User: The target is the gliding motility lipoprotein GldH from Flavobacteriales.

Target sequence: MNSKKIFLLIFVFGLGISCSFDGQIFRYEFVDGWKNSEIVELNFLNTEESQNKDLFFVLRHDKSYEFSNIFLISNLKLNGQKNIIDTIEYTLSQPNGKWNGETKISTVEHILKYKKNVVLFKDSLNTLTVRNSMRRNNEISPIESLENILDIGLLVKSIN

Starting minibinder: NRPQAYGDEAMQKMLKKYFEKKGLSKEEIKKALKEIIEQIESEADKKVPAEAFDIKLEELEAEQ

Modelled complex:
């Protein structure tokens, strides 16, 4: 076979691999836990044709994470749309202490439902900020740092 | 079993109860809560940028 046919097959295979991703994740890895003062900013550009997306938080913690839950405060700024501020409680363990997320060698990973059917325009730049707001029982001041939280991210998933 | 943490709503309810016990009026409580909340929220002041990665969803989905 001539080199043009082989080169074309490799090129098509490479494009297939590049186009086979079905999501994008934005992640921030904390150095020494997630401080209450830290606002994670996720800027995401939609490069696909305008379509609905599902948004999930991806939260990873080590197995020593102290609490059964987490409170997040999000501000979602979608280009050409109204800003949305949410305060959300996520339950991370069952009553018996078993983690709801996927337990790996040293970590637990949670894929947490955040928003469904969000419209992202092609070539739009969108911003999500997320911070934690956590307190021990009967305390006014927030916990200064969630030391066992390893990273937080946003999964942007295409809908069929 | 792990303890649960508490959010802003629990803190606000606790402060409202405290101020009612101290005899503050409805309007005084509203003002005091607003000032406390604004001070606490102003301490969230460090933006940190996330990085982007392309993925295959089966790498993350265990329960979906």
């Amino acid at each position: 076979m001539n080199s043009k046919k082989i080169f074309l097959l490799i090129f098509v295979f490479g494009l297939g691999i590049s186009c086979s991703f079905d999501g994008q994740i934005f992640r921030y890895e904390f150095v020494d836990g997630w401080k209450n003062s830290e606002i994670v900013e996720l800027n995401f550009l939609n490069t696909e044709e305008s379509q609905n997306k599902d948004l999930f938080f991806v939260l990873r913690h080590d197995k020593s994470y102290e609490f059964s839950n987490i409170f997040l405060i999000s501000n979602l700024k979608l280009n050409g749309q109204k800003n949305i501020i949410d305060t959300i409680e996520y339950t991370l363990s069952q009553p018996n202490g078993k983690w709801n997320g996927e337990t790996k060698i040293s970590t637990v990973e949670h894929i947490l439902k955040y928003k469904k059917n969000v419209v992202l325009f092609k070539d739009s730049l969108n911003t999500l900020t997320v911070r934690n707001s956590m307190r021990r029982n009967n305390e006014i001041s927030p916990i200064e740092s969630l030391e066992n939280i390893l990273d937080i991210g946003l999964l942007v998933k295409s809908i069929n | 079993n792990r303890p649960q943490a508490y959010g802003d709503e629990a803190m606000q309810k606790m402060l409202k109860k405290y101020f009612e016990k101290k005899g503050l009026s409805k309007e005084e409580i509203k003002k005091a809560l607003k000032e406390i909340i604004e001070q606490i929220e102003s301490e969230a002041d460090k933006k940190v940028p996330a990085e982007a990665f392309d993925i295959k969803l089966e790498e993350l989905e265990a329960e979906q």

All structures and outcomes here are model predictions, untested by experiment.

The first mutant swaps the binder's A to W at position 5, K to F at 46 and L to S at 57. On the target, loop residue A5 touches F67 and M134, K46 pairs backbones with S37 and I39, and L57 rests against D22, L155 and K157. Gain or loss for binding?

Model: A large predicted loss, with no reliable pose. Tryptophan may crowd alanine's spot, and serine gives up leucine's nonpolar surface, but the effects can't be separated.

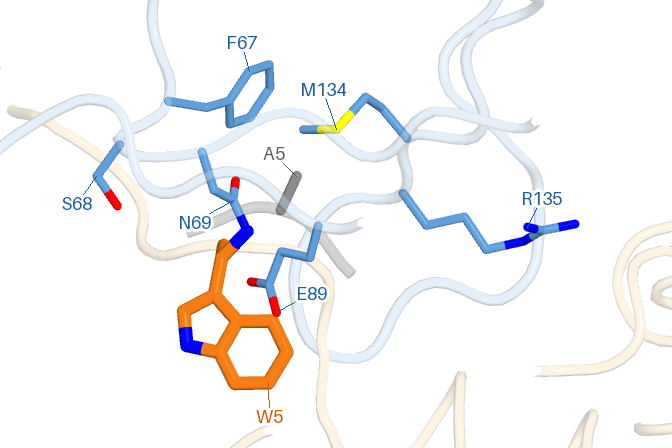
A to W at position 5 near target F67 and M134, with the old side chain gray, the new one orange and target residues blue. In every panel, a dashed line is a polar contact in that particular model; the description keeps to bonds found in a majority of the models.

User: Would you expect D to Q at position 8, A to L at 44 and E to K at 61 to help engagement? Helical D8 forms a salt bridge with target R135, as E61 does with K157, and A44 touches target I39.

Model: No, they should hinder it. The binder shifts, L44 reaches target I73 and T129, and both salt bridges disappear. These basic target residues probably prefer acidic partners.

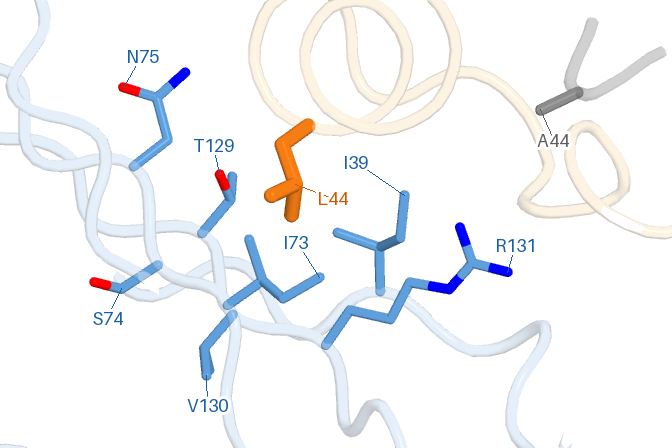
A to L at position 44, with target I39, I73, T129 and R131.

User: Does binding improve with A to P at position 44, F to L at 53 and E to M at 63? A44 touches target I39, strand residue F53 pairs with target I25, and E63 grazes target E102.

Model: No, predicted binding declines. The pose moves, P44 and M63 find no steady partner, and L53 lands on target I140. Proline's rigidity or the missing aromatic ring could disturb the strand pairing.

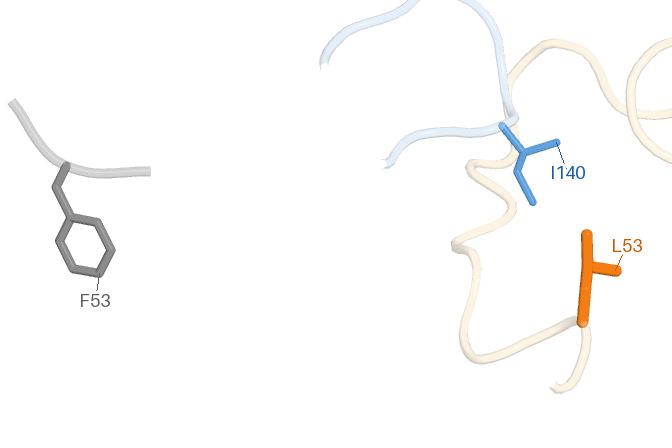
F to L at position 53, with target I140.

User: Where do M to I at position 11, A to S at 52 and L to T at 57 leave us? On the target, helical M11 touches R135 and I140, A52 touches F26, and L57 meets L155 and K157.

Model: Far behind the starting design in prediction, without a dependable pose. Serine and threonine put hydroxyls where nonpolar groups sat, which may weaken packing.

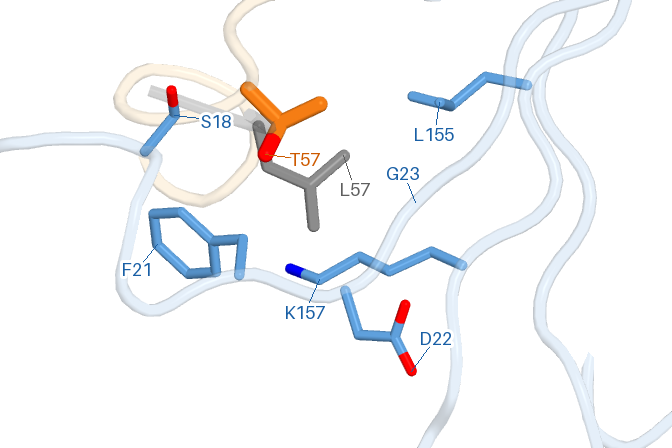
L to T at position 57, with target D22, L155 and K157.

User: Does binding survive D to N at position 45, I to K at 55 and L to I at 60? D45 pairs backbones with target S37, I55 lies along target G23 to I25, and L60 touches target L155.

Model: It is predicted to weaken. N45 and K55 only skim the target, and I60 moves to target I25. Lysine may be a poor substitute for isoleucine, whose branched shape favors strands.

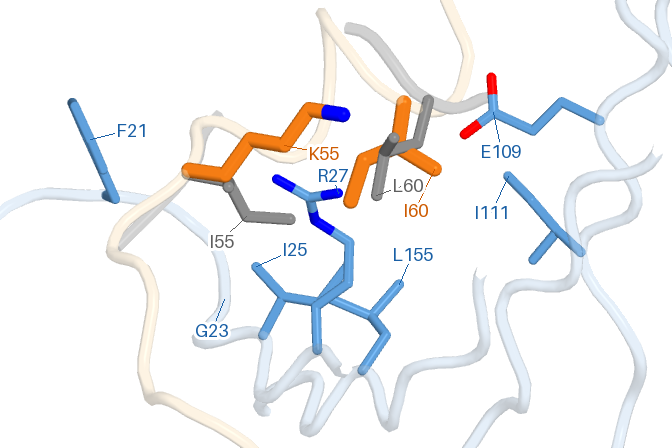
I to K at position 55 and L to I at 60, with target G23, I25 and L155.

User: What are A to I at position 5 and Q to N at 64 likely to do? A5 sits against target F67 and M134, while terminal Q64 brushes target I111.

Model: Likely diminish binding sharply, as no convincing pose emerges. Since Q64 contributes little contact, position 5 is the stronger suspect.

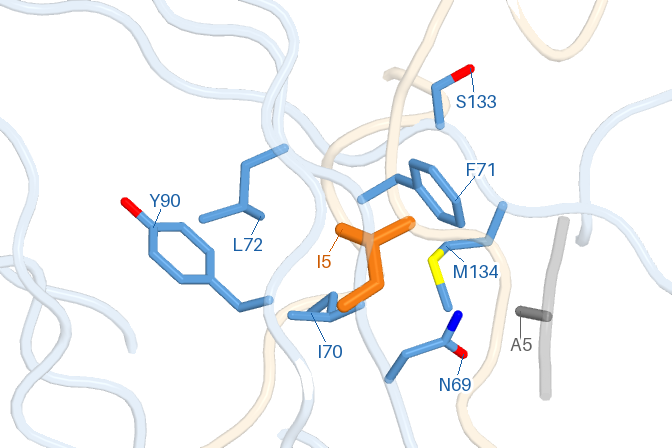
A to I at position 5, with target N69, F71 and M134.

User: Are G to S at position 7, E to H at 63 and Q to E at 64 a gain or a loss? Loop residue G7 just reaches target F71, S133 and R135, while the other two graze target E102 and I111.

Model: A predicted gain, making this mutant the current lead. S7 nestles against target F71, and its backbone hydrogen-bonds to R135. H63 still only grazes the target and E64 has no steady partner, so serine filling a small gap is a plausible, though unisolated, cause.

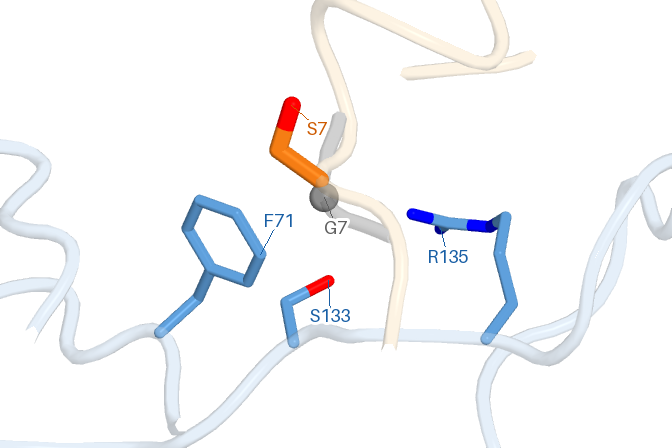
G to S at position 7, with target F71, S133 and R135.

User: Should E to D at position 43 and K to Q at 46 help the current lead? E43, in the second helix, brushes target S37, and K46 pairs with target S37 and I39 beside E38.

Model: No, they should hinder engagement badly. D43 has no steady contact, and Q46 ends up near target I140. Losing lysine's charge near acidic E38 might help unseat the strand.

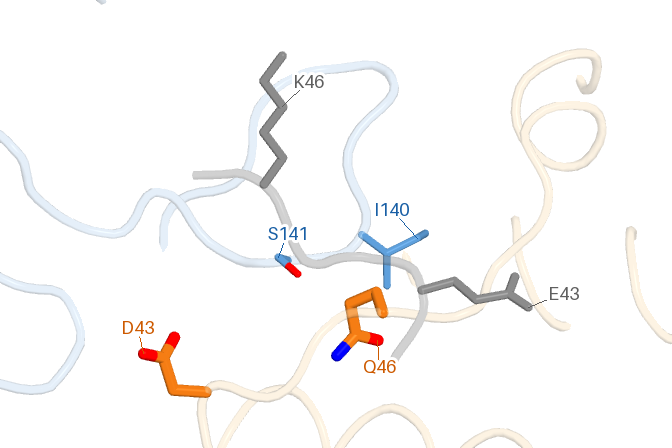
K to Q at position 46 and E to D at 43, with target I140 and S141.

User: Is binding improved by L to F at position 15, E to H at 43 and E to L at 51? On the target, helical L15 touches I140, E43 brushes S37, and E51 pairs backbones with R27.

Model: No, predicted binding drops steeply, and the pose is uncertain. Phenylalanine may be too bulky, or glutamate's charge may be missed near R27.

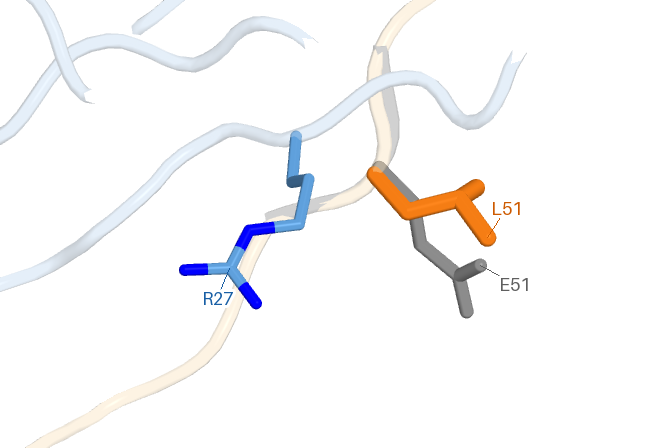
E to L at position 51, with target R27.

User: Where does a mutant with S to Q at position 7 and I to L at 55 stand? S7 touches target F71, and I55 pairs with target D22 and G23.

Model: Far behind the current lead in prediction, with no trustworthy placement. Glutamine may overfill serine's space, and leucine lacks isoleucine's branching next to the backbone.

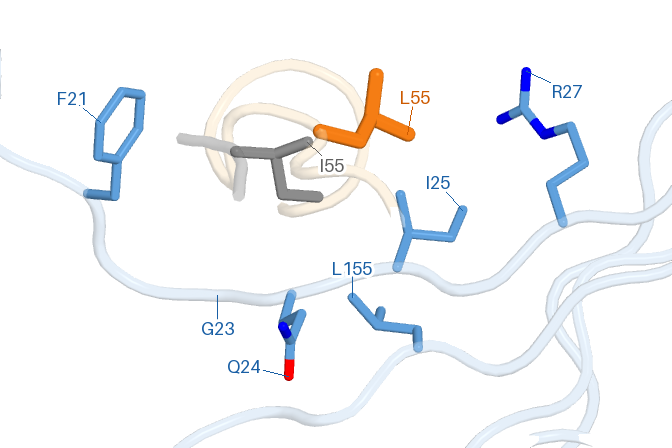
I to L at position 55, with target G23, Q24 and I25.

User: Does binding survive K to M at position 47 and V to N at 48? In the binder's first strand, K47 forms a salt bridge with target E41, and V48 sits against target Y28 and V40.

Model: No, it is predicted to weaken greatly, leaving no credible pose. Methionine can't make that salt bridge, and polar asparagine probably suits the nonpolar patch poorly.

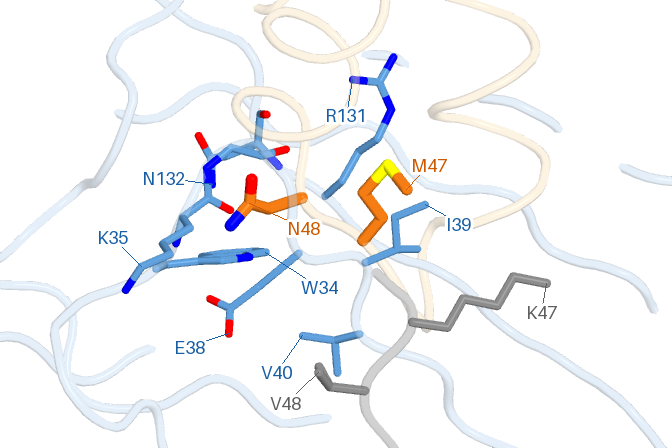
V to N at position 48 and K to M at 47, with target E38, I39 and V40.

User: What are E to R at position 43 and L to H at 57 likely to do? E43 brushes target S37, and L57 contacts target D22, L155 and K157.

Model: Likely diminish binding greatly. R43 grazes target P142, while H57 hydrogen-bonds to target D22 but leaves L155 and K157. As with serine and threonine, a polar group seems unable to replace leucine's packing.

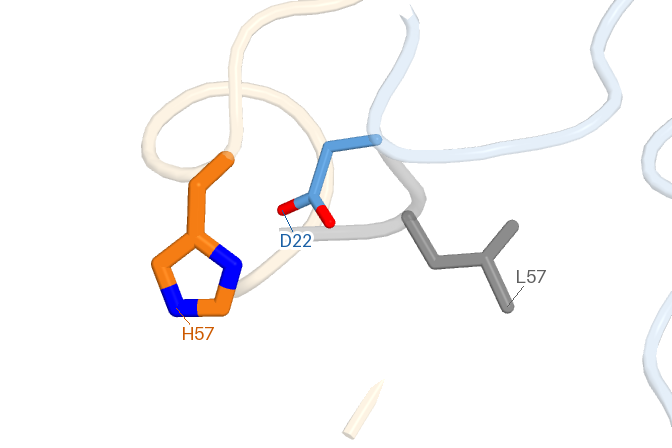
L to H at position 57, with target D22.

User: Gain or loss for A to S at position 44 and V to Y at 48? A44 touches target I39 and R131, and V48 touches target Y28 and V40.

Model: A large predicted loss. The binder repositions, S44 loses contact, and Y48 hydrogen-bonds to target E139 instead. Tyrosine may not fit where valine does.

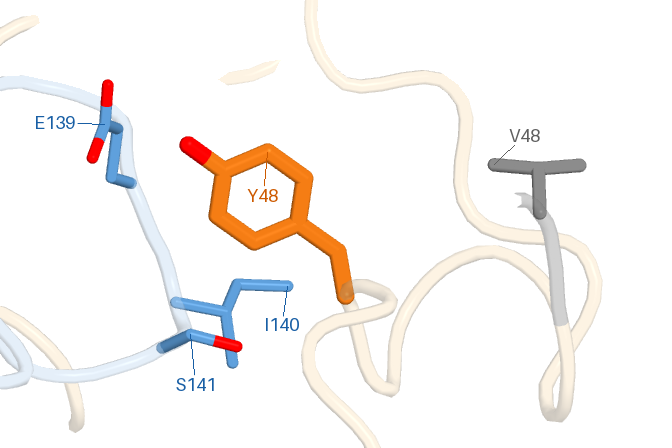
V to Y at position 48, with target E139, I140 and S141.

User: Would R to H at position 2 and E to T at 43 help? R2 lies against target F67 and W99 and hydrogen-bonds to the backbone of Y65 and G97. E43 brushes target S37.

Model: Yes, they should help, and this becomes the current lead, retaining S7, H63 and E64. H2 keeps those contacts, trading a hydrogen bond to target S93 for one to the E66 backbone. T43 hydrogen-bonds to target N36. Histidine's flat, polar ring seems suited to this aromatic site, but either swap could be responsible.

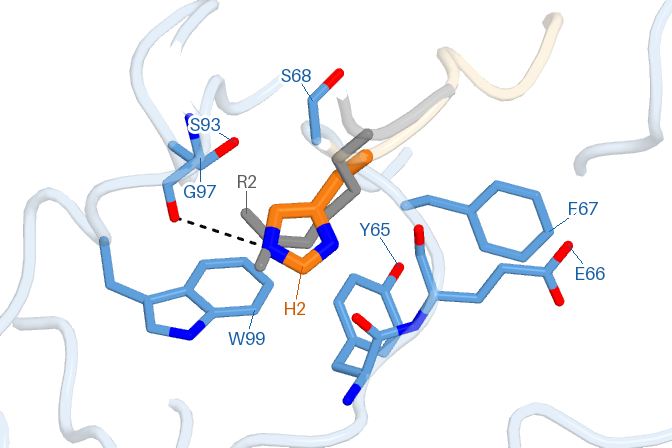
R to H at position 2, with target Y65, E66, F67, G97 and W99.

User: Do V to A at position 48 and I to M at 55 improve binding? V48 pairs with target I39 and E41 beside Y28, and I55 runs along target D22 to I25.

Model: No, predicted binding falls sharply. A48 hardly reaches target Y28, and M55 keeps G23 and I25 but loses D22. Both swaps remove strand-favoring branched residues, which may loosen the pairing.

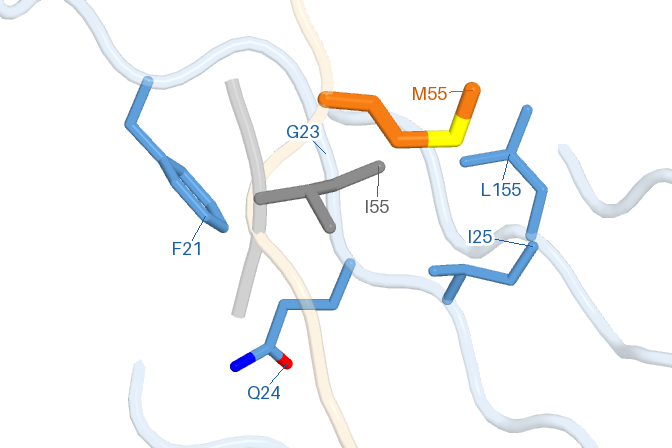
I to M at position 55, with target G23, Q24 and I25.

User: Where do H to Q at position 2 and Q to N at 4 stand? H2 rests against target F67 and W99, and Q4 skims target N69 and E89.

Model: Far behind the current lead in prediction, with no settled pose. Glutamine can hydrogen-bond but lacks the positive charge or aromatic ring that arginine or histidine offers, which may matter here.

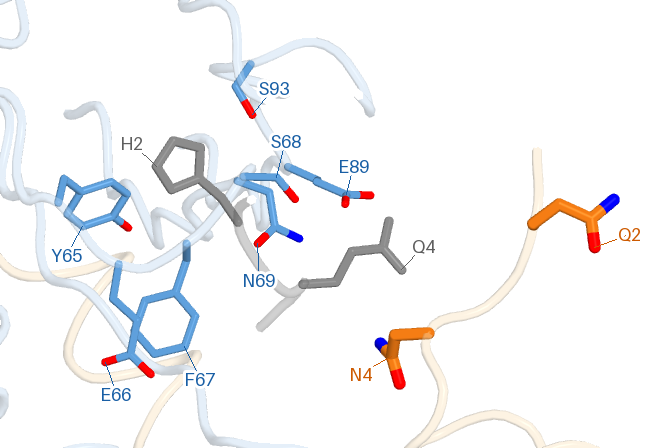
H to Q at position 2 and Q to N at 4, with target F67, S68 and N69.

User: Does binding survive H to M at position 2, P to Y at 3 and A to S at 5? H2 hydrogen-bonds to the target's backbone, P3 pairs with target S68, and A5 touches target F67 and M134.

Model: No, it is predicted to weaken severely, and no firm pose remains. Methionine can't donate histidine's hydrogen bonds, and losing proline may loosen the loop. Serine is small, so bulk alone wouldn't explain every result at position 5.

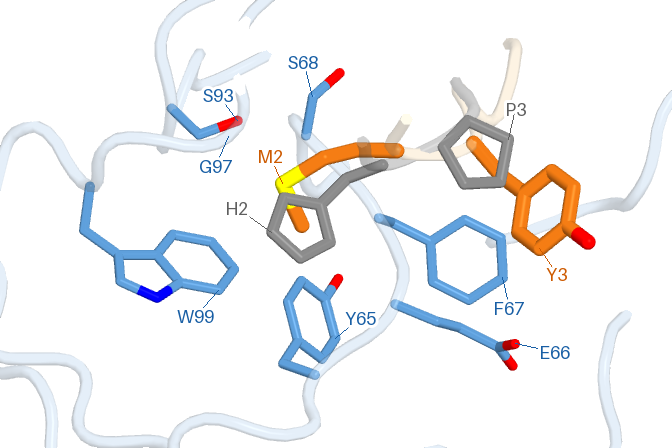
H to M at position 2 and P to Y at 3, with target E66, F67 and W99.

User: What should M to Q at position 14 and E to L at 41 do? Both sit in helices, M14 against target N138 and E41 just reaching target R131.

Model: Likely diminish binding greatly, with the pose unresolved. These modest contacts don't explain so large a drop.

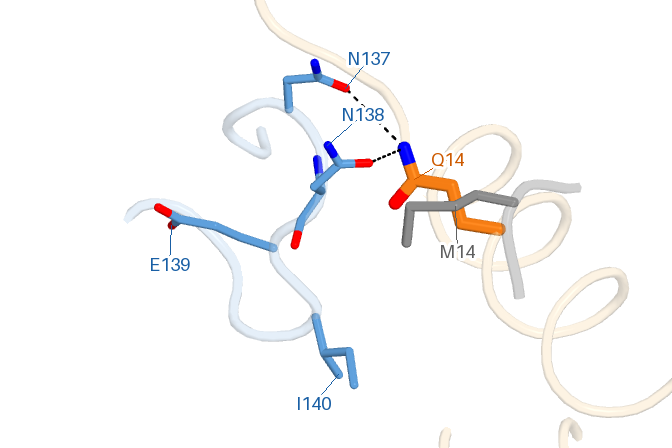
M to Q at position 14, with target N138, E139 and I140.

User: Are A to Q at position 44 and E to D at 64 a gain or a loss? A44 touches target I39 and R131, and E64 has no steady partner.

Model: A large predicted loss. D64 gains a salt bridge with target K113, but Q44 only grazes target S37, and binder Y6 and S7 lose hydrogen bonds to target R135. The new salt bridge apparently can't compensate.

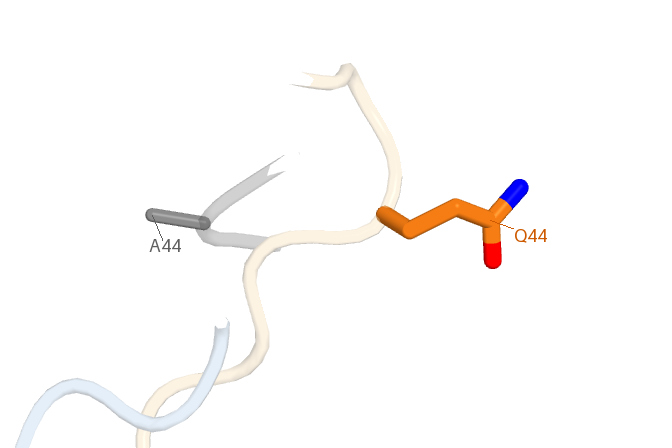
A to Q at position 44, with no target residue close enough to draw.

User: Which design is best overall?

Model: The current lead, carrying H2, S7, T43, H63 and E64, is predicted to bind better than the start and has a confidently modelled interface.

Its sequence: NHPQAYSDEAMQKMLKKYFEKKGLSKEEIKKALKEIIEQIESTADKKVPAEAFDIKLEELEAHE

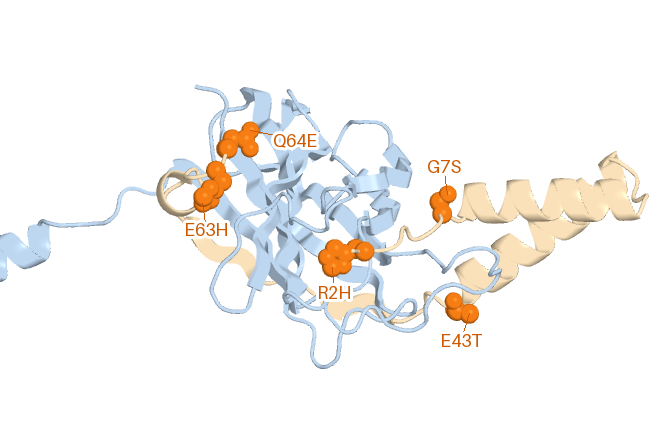
The final complex, with the target pale blue, the binder pale orange and side chains changed from the start as orange spheres.

User: What does this target want from a binder?

Model: The predictions favor backbone pairing along target S37 to E41 and D22 to R27, supported by branched, nonpolar V48 and I55, with F53 against target I25 and L57 against target L155. Near the binder's N-terminus, they favor histidine or arginine at position 2 beside target F67 and W99, followed by P3, A5 and a small residue such as serine at 7. Binder M11 and L15 cover target I140, and T43 offers a hydrogen bond to target N36. Charges are best kept complementary: binder D8 with target R135, K47 with E41, and E61 with K157.

They disfavor polar residues at 57 and replacing A5, A44, V48 or I55, even with similar side chains. Because every mutant combines swaps, these preferences remain inferences.